# Fitting a nanobody to the strand and helices of a cofactor biosynthesis protein

The surface this nanobody covers consists of a β-strand, neighboring helices and nearby loops, with both hydrophobic and charged side chains. It belongs to a dinitrogenase iron-molybdenum cofactor biosynthesis domain-containing protein from Thermotogae. Every structure and outcome here is a computational prediction, not a laboratory measurement.

Target sequence: MKIAVPVKEKSMNSIPDDRFARAKYFLIYDPETGNEEYIEPDNSVAHGAGPMAVNMLTKKGVDALIAFHLGGNAIQAIEAAGIAFYEAFVGTAKENIDAVLRKRK

Starting nanobody: QVQLVESGGGLVQAGGSLRLSCAASGRTFTLTSMGWFRQAQGKEREFVATILLINDKTYYTNSVKGRFTISRDDATNTVYLQMNSLKPEDTAIYYCAASLILMRELIGKQEYYKYWGQGTQVTVSS

Co-folded model of the target and the binder:
């Protein structure tokens, strides 16, 4: 189960970014390998940033997204992509990821 | 893709009990919540109960609190609805529903559940 988290820093100890599509980085974590990948979202578009970000997550094989909130267009896109969405809680990306993995195994 | 299959519906006398089951298959690891809605003849589909798969927190519509219990078995990807003290007004088609979205304010809204079962009839006689 690959998990994406918008983050402010390239670290598992980063706080999740308040923004999804305009986040500073996306952390993509693979619990099978322990691999951490950090991606800068494409900020060149004026509109449709949410669905574009979801498309990128799909191409990366992301199964779940953890973020503080999503806009309506991003919600529609995440559901269409079959990617789970969890509201983030106050804490690090690692703490949020661990909570999801603990219950989903 | 996720498939949901309900079972356990039937005819029961008022005051009796039934246990509904919903087995999930496919990409079940992406599910955030599973729950039950019901639709009585001539009425809109209404929320009954949901369980969050991350922490087992449960939510119920007021008319079933204290009588219905939602639970799950992680090993079998199955959710149960134990219905006790059944009343004629509980008569409905019961639908299992599952969501990819975990946003607490949306749990009771049917438009946020992506996957639906075929439904199972529950009939409570006087």

Numbering is sequential along each chain and follows no antibody scheme. Initially, the binder's CDR3 residues Leu100 to Met103 lie along the target strand, making backbone hydrogen bonds to Phe85 and Glu87. In CDR2, Ile54 rests against target Tyr86, Ala99 and Val100, while Arg27 in CDR1 forms a salt bridge with target Asp63. Each candidate is built on, and compared with, the best design so far, called the template.

## 1. N55D/E105R

The pair modeled here is N55D/E105R, and it appears to enhance binding. In CDR2, Asn55 has no stable partner, whereas Asp55 grazes target Lys103. CDR3 position 105 makes no lasting contact with either side chain, although binder Met103 gains one with target Ile75.

An acid near a lysine may help, but neither substitution is tested alone. Both enter the template.

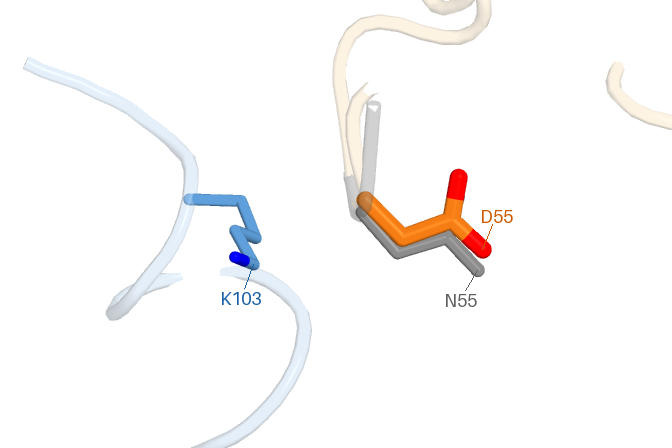
N55D beside target Lys103, with the old side chain gray, the new one orange and target residues blue. Only one of the repeated predictions is pictured each time, with dashes for its possible hydrogen bonds; only those that persist from model to model count as bonds in the text.

## 2. L100F

The L100F variant is predicted to bind far less strongly than the template. Leu100 in CDR3 sits against target Gly82 and shares a backbone hydrogen bond with Phe85. With phenylalanine, the binder cannot be placed reliably. The rigid ring may be too bulky where the backbones meet, and leucine stays.

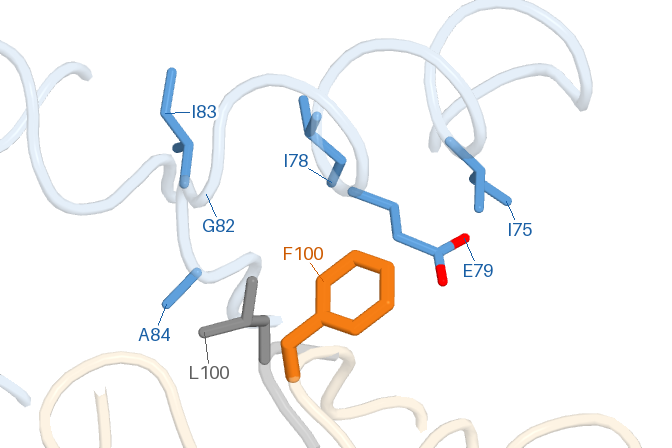
L100F among target Ile75, Ile78, Glu79, Gly82, Ile83 and Ala84.

## 3. L100I/K114M

With L100I/K114M on the binder, predicted binding is sharply down. In the template's CDR3, Leu100 pairs with the target strand and Lys114 donates a hydrogen bond to the backbone of target Glu79.

The variant gives no dependable complex. Isoleucine branches closer to the backbone, and methionine's side chain cannot donate that bond, so either could be responsible. Neither is kept.

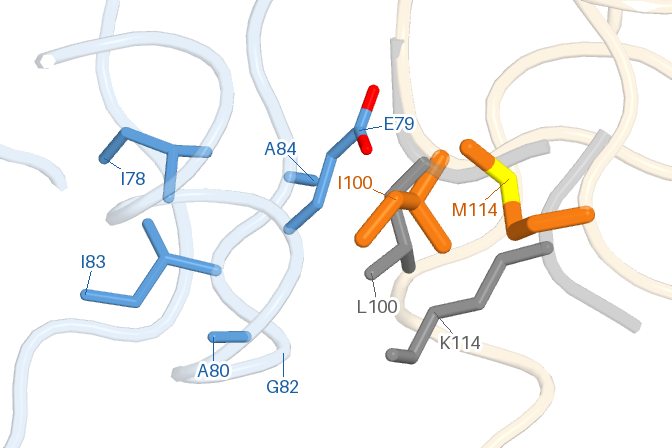
L100I/K114M near target Ile78, Glu79, Ala80, Gly82, Ile83 and Ala84.

## 4. I54F

I54F is expected to make the nanobody bind worse. Both side chains at this CDR2 position contact target Tyr86, Ala99, Val100 and Lys103, so the contacts do not explain the loss. The patch may suit the shape of isoleucine, which stays.

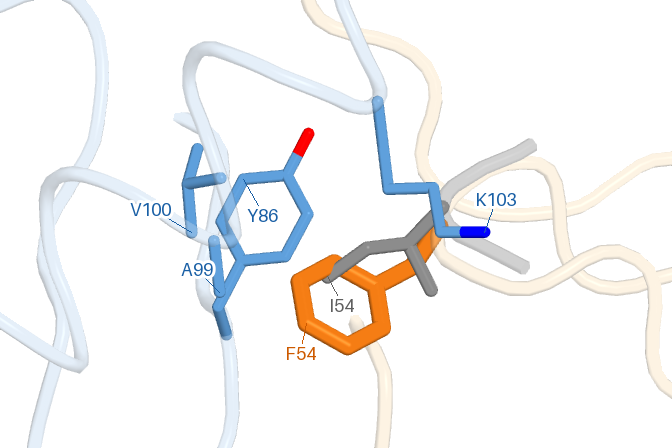
I54F with target Tyr86, Ala99, Val100 and Lys103.

## 5. I101Y/L102A

In the calculation, I101Y/L102A appears to compromise binding severely. In the template's CDR3, Ile101 lies against target Glu79 and Phe85, while Leu102 covers target Tyr86 and bonds to the backbone of Phe85.

No trustworthy arrangement emerges for the variant. Tyrosine might crowd the strand, or alanine might leave target Tyr86 uncovered. The pair is dropped.

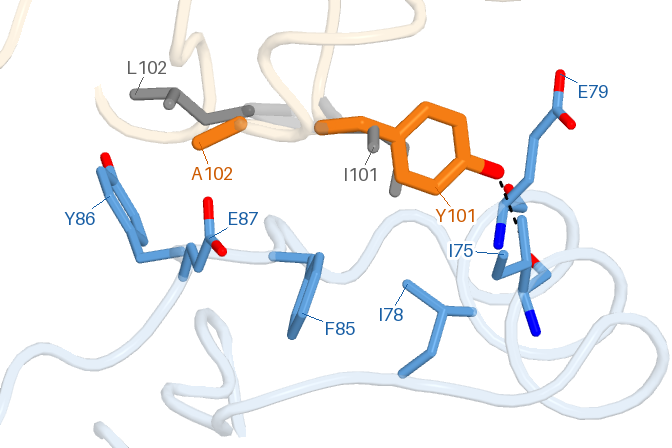
I101Y/L102A with target Ile75, Ile78, Glu79, Phe85, Tyr86 and Glu87.

## 6. T30I

Applied to this binder, T30I is predicted to be beneficial. Thr30 in CDR1 brushes target Asp63, Gly82, Ala84 and Arg104, and isoleucine keeps all but the last of these light contacts. Meanwhile, binder Leu100 gains packing against target Ile83 and Ala84.

The benefit may therefore be indirect, with a nonpolar residue helping CDR3 settle. Ile30 joins the template.

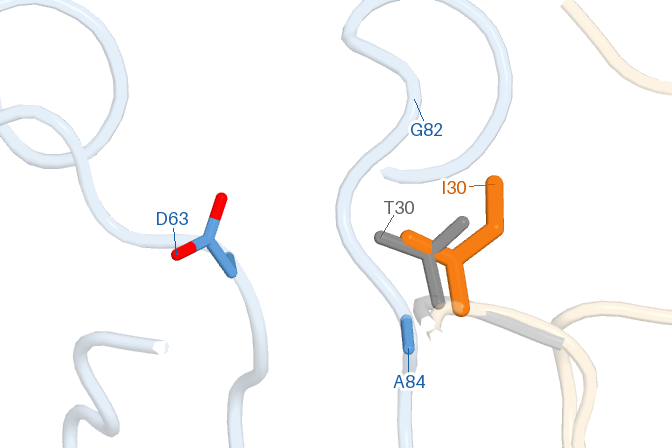
T30I near target Asp63, Gly82 and Ala84.

## 7. I30L/R104S

Modeled together, I30L/R104S appear to impair binding greatly. Binder Leu30 leans on target Asp63, while CDR3 position 104 only skims target Glu87 as either arginine or serine. Binder Arg27 loses its hydrogen bond to the backbone of target Gly82, and binder Leu100 loses packing with target Glu79 and Ile83.

This suggests a shift in both loops, though its cause is not isolated. The template stands.

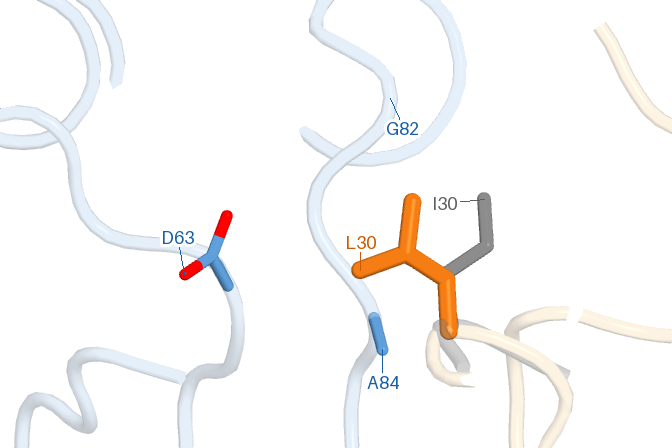
I30L near target Asp63, Gly82 and Ala84.

## 8. F29Y

The F29Y variant seems, in the model, to bind about as strongly as the template. Phe29 in CDR1 contacts target Asp63 and Arg104, while tyrosine keeps only Asp63. Binder Ile54 also loses target Ala99, and binder Leu102 loses its backbone bond to target Glu87. Why these losses cost so little is unclear. Phe29 is retained.

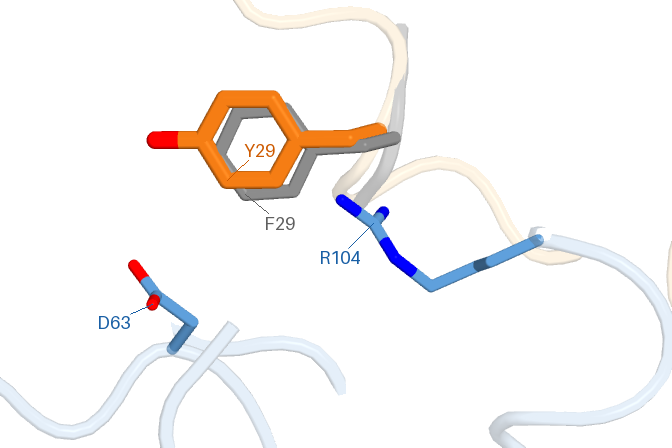
F29Y beside target Asp63 and Arg104.

## 9. L102I

With L102I, computed binding falls steeply. Leu102 in CDR3 makes backbone hydrogen bonds to target Phe85 and Glu87 and rests against Tyr86. The isoleucine variant has no reliable placement. Because the two residues are isomers, shape probably matters here beyond hydrophobicity. Leucine stays.

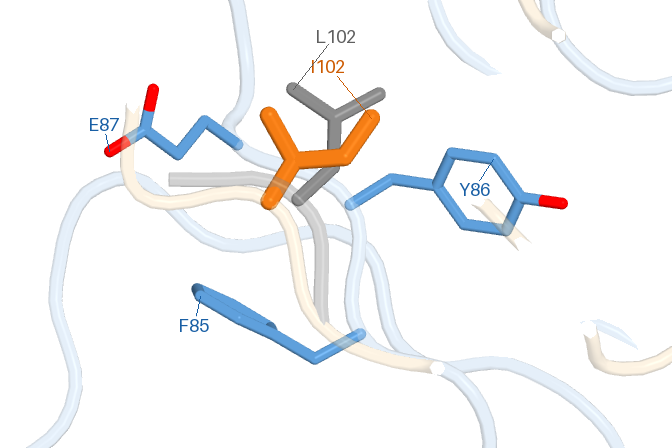
L102I alongside target Phe85, Tyr86 and Glu87.

## 10. L102K

L102K is expected to make the nanobody bind much worse. Lys102 still contacts target Tyr86 and bonds to the Phe85 backbone, but the bond to Glu87 disappears. Binder Leu100 also loses target Ile83. Lysine's methylene chain can partly imitate leucine, but its charge and flexibility may be costly here. It is discarded.

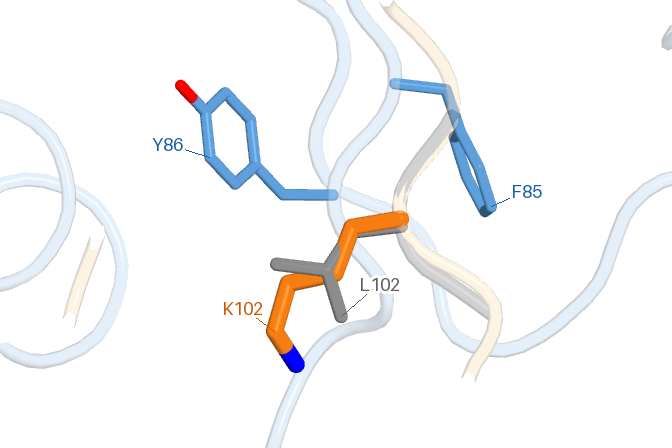
L102K alongside target Phe85 and Tyr86.

## 11. I30D

In the calculation, I30D appears to weaken binding drastically. Binder Ile30 lightly touches target Asp63, Gly82 and Ala84, whereas the aspartate variant yields no credible complex. Repulsion from target Asp63 is one plausible cause, and the cost of stripping water from a carboxylate is another. Ile30 remains.

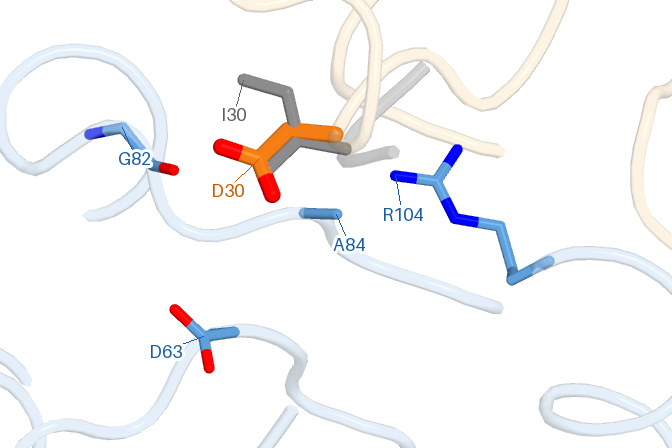
I30D near target Asp63, Gly82, Ala84 and Arg104.

## 12. Y112R

Y112R is predicted to benefit binding. Tyr112 in CDR3 scarcely reaches target Glu79, but arginine forms a salt bridge with it, and binder Lys114 gains a hydrogen bond to that glutamate's backbone.

These gains seem to outweigh the losses: binder Leu100 leaves target Ile83, and target Glu87 loses its packing with binder Met103 and its salt bridge with binder Arg105. Arg112 is carried forward.

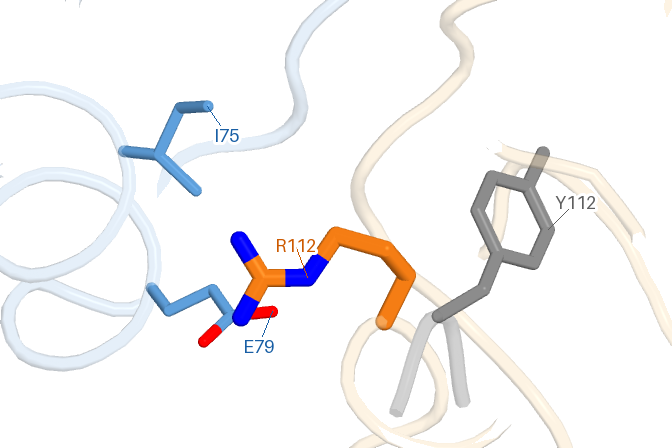
Y112R with target Ile75 and Glu79.

## 13. L102Y/R112D

The pair modeled here is L102Y/R112D, and it appears to impair binding. Binder Tyr102 preserves leucine's backbone bonds and its contact with target Tyr86, and adds packing against Glu87. Binder Asp112 gives up the salt bridge and only grazes target Glu79.

Bringing two acids close is a likely penalty, though tyrosine may contribute. Neither substitution is kept.

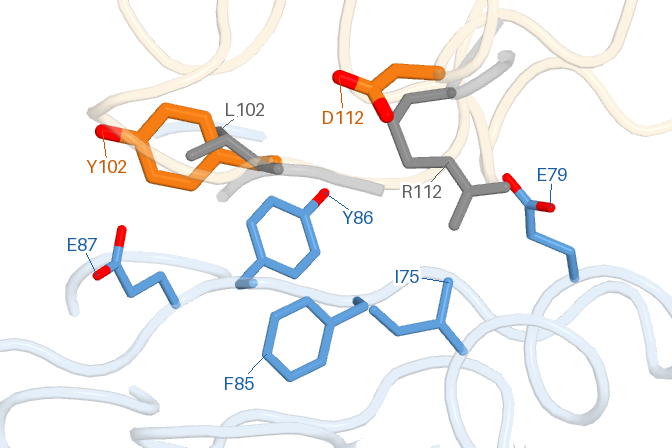
L102Y/R112D with target Ile75, Glu79, Phe85, Tyr86 and Glu87.

## 14. F29N/R104Y/Y113F

The F29N/R104Y/Y113F variant is predicted to bind more strongly than the template. Where binder Phe29 contacts target Asp63, Asn29 instead lies against target Arg104 and forms a hydrogen bond with it that involves the backbone. In CDR3, Tyr104 retains arginine's backbone hydrogen bond to target Glu87 and adds packing there. Binder position 113 has no persistent contact before or after.

The credit cannot be divided, and all three enter the template.

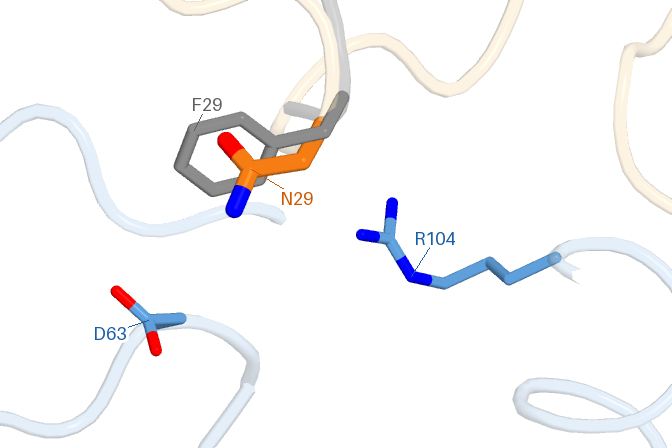
F29N beside target Asp63 and Arg104.

## 15. L31I/L53W/Y104L

With L31I/L53W/Y104L, predicted binding is far below the template's. Position 31 in CDR1 still just brushes target Tyr86, as position 53 in CDR2 does target Lys103. Binder Leu104 keeps the backbone bond to target Glu87 but lacks tyrosine's packing, and binder Leu100 loses target Glu79 and Ala84.

Looser CDR3 packing may explain the drop, but no single substitution can be blamed. All are discarded.

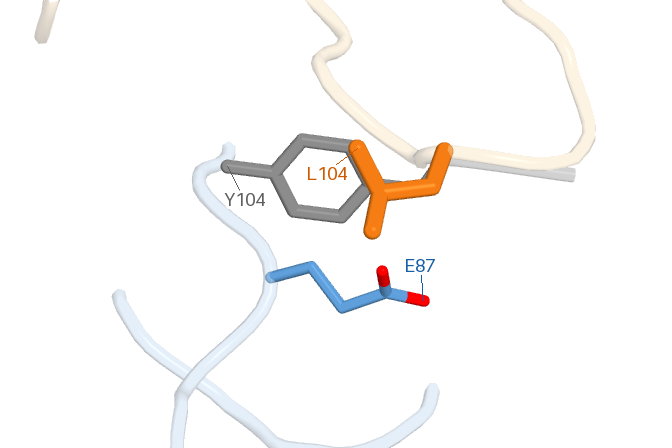
Y104L beside target Glu87.

## 16. L102I

On the current template, L102I is expected to make the nanobody bind worse. This time Ile102 keeps the backbone bonds to target Phe85 and Glu87 and the contact with Tyr86, but binder Leu100 loses target Ala84.

The penalty is milder than in candidate 9, suggesting that the cost of a substitution depends on the surrounding interface. Leucine stays.

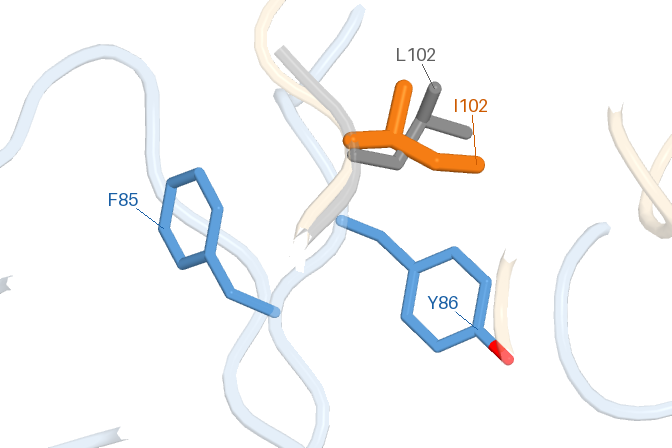
L102I alongside target Phe85 and Tyr86.

## 17. D55Y/Y104R

In the calculation, D55Y/Y104R appears to compromise binding. Binder Arg104 keeps tyrosine's contacts with target Glu87, adding a salt bridge to it and a hydrogen bond to the backbone of target Ala88. Binder Tyr55 grazes target Lys103, as aspartate does, and also Phe89.

Target Lys103 loses its salt bridge with binder Asp56, although it also escapes the like charge of framework Arg72. Binder Leu100 loses target Ala84. Disruption around CDR2 may outweigh the new bonds, but the substitutions are not separated. Neither is kept.

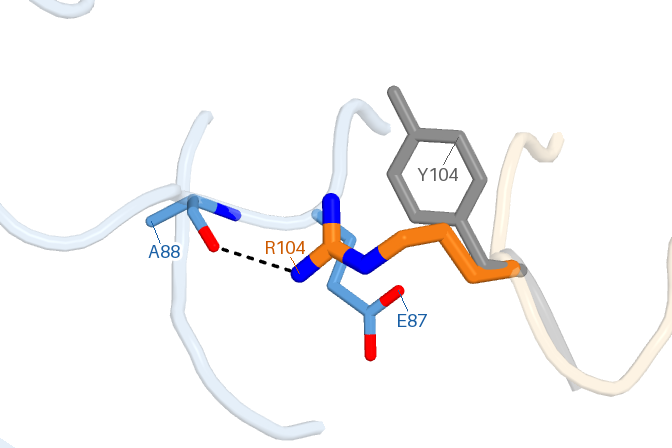
Y104R with target Glu87 and Ala88.

## The resulting design

Candidate 14 is the best overall and is predicted to bind far better than the starting nanobody, with a confidently modeled interface. It carries F29N/T30I/N55D/R104Y/E105R/Y112R/Y113F.

Final sequence: QVQLVESGGGLVQAGGSLRLSCAASGRTNILTSMGWFRQAQGKEREFVATILLIDDKTYYTNSVKGRFTISRDDATNTVYLQMNSLKPEDTAIYYCAASLILMYRLIGKQERFKYWGQGTQVTVSS

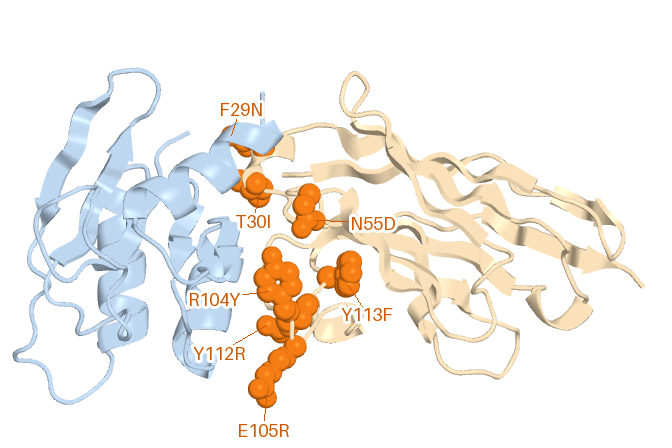
The whole final complex, with the target pale blue, the binder pale orange and side chains that differ from the start as orange spheres.

## What this target wants from a binder

The predictions favor a CDR3 whose backbone pairs with target Phe85 and Glu87, supported by the nonpolar side chains of binder Leu100, Ile101, Leu102 and Met103. They also favor isoleucine at binder position 54, against target Tyr86, Ala99 and Val100, and at binder position 30, beside target Gly82.

Around this core, the favored design pairs binder Arg27 with target Asp63, binder Asp56 with target Lys103, and binder Lys114 with the backbone of target Glu79. Arginine is preferred at binder position 112, although its salt bridge is not among the final model's main contacts. Binder Asn29, Asp55 and Tyr104 are supported only as parts of combinations.

The predictions argue against phenylalanine at binder positions 54 and 100, isoleucine or lysine at 102, and aspartate at 30 and probably 112. They favor preserving the shape of the strand-pairing core while adjusting the residues around it.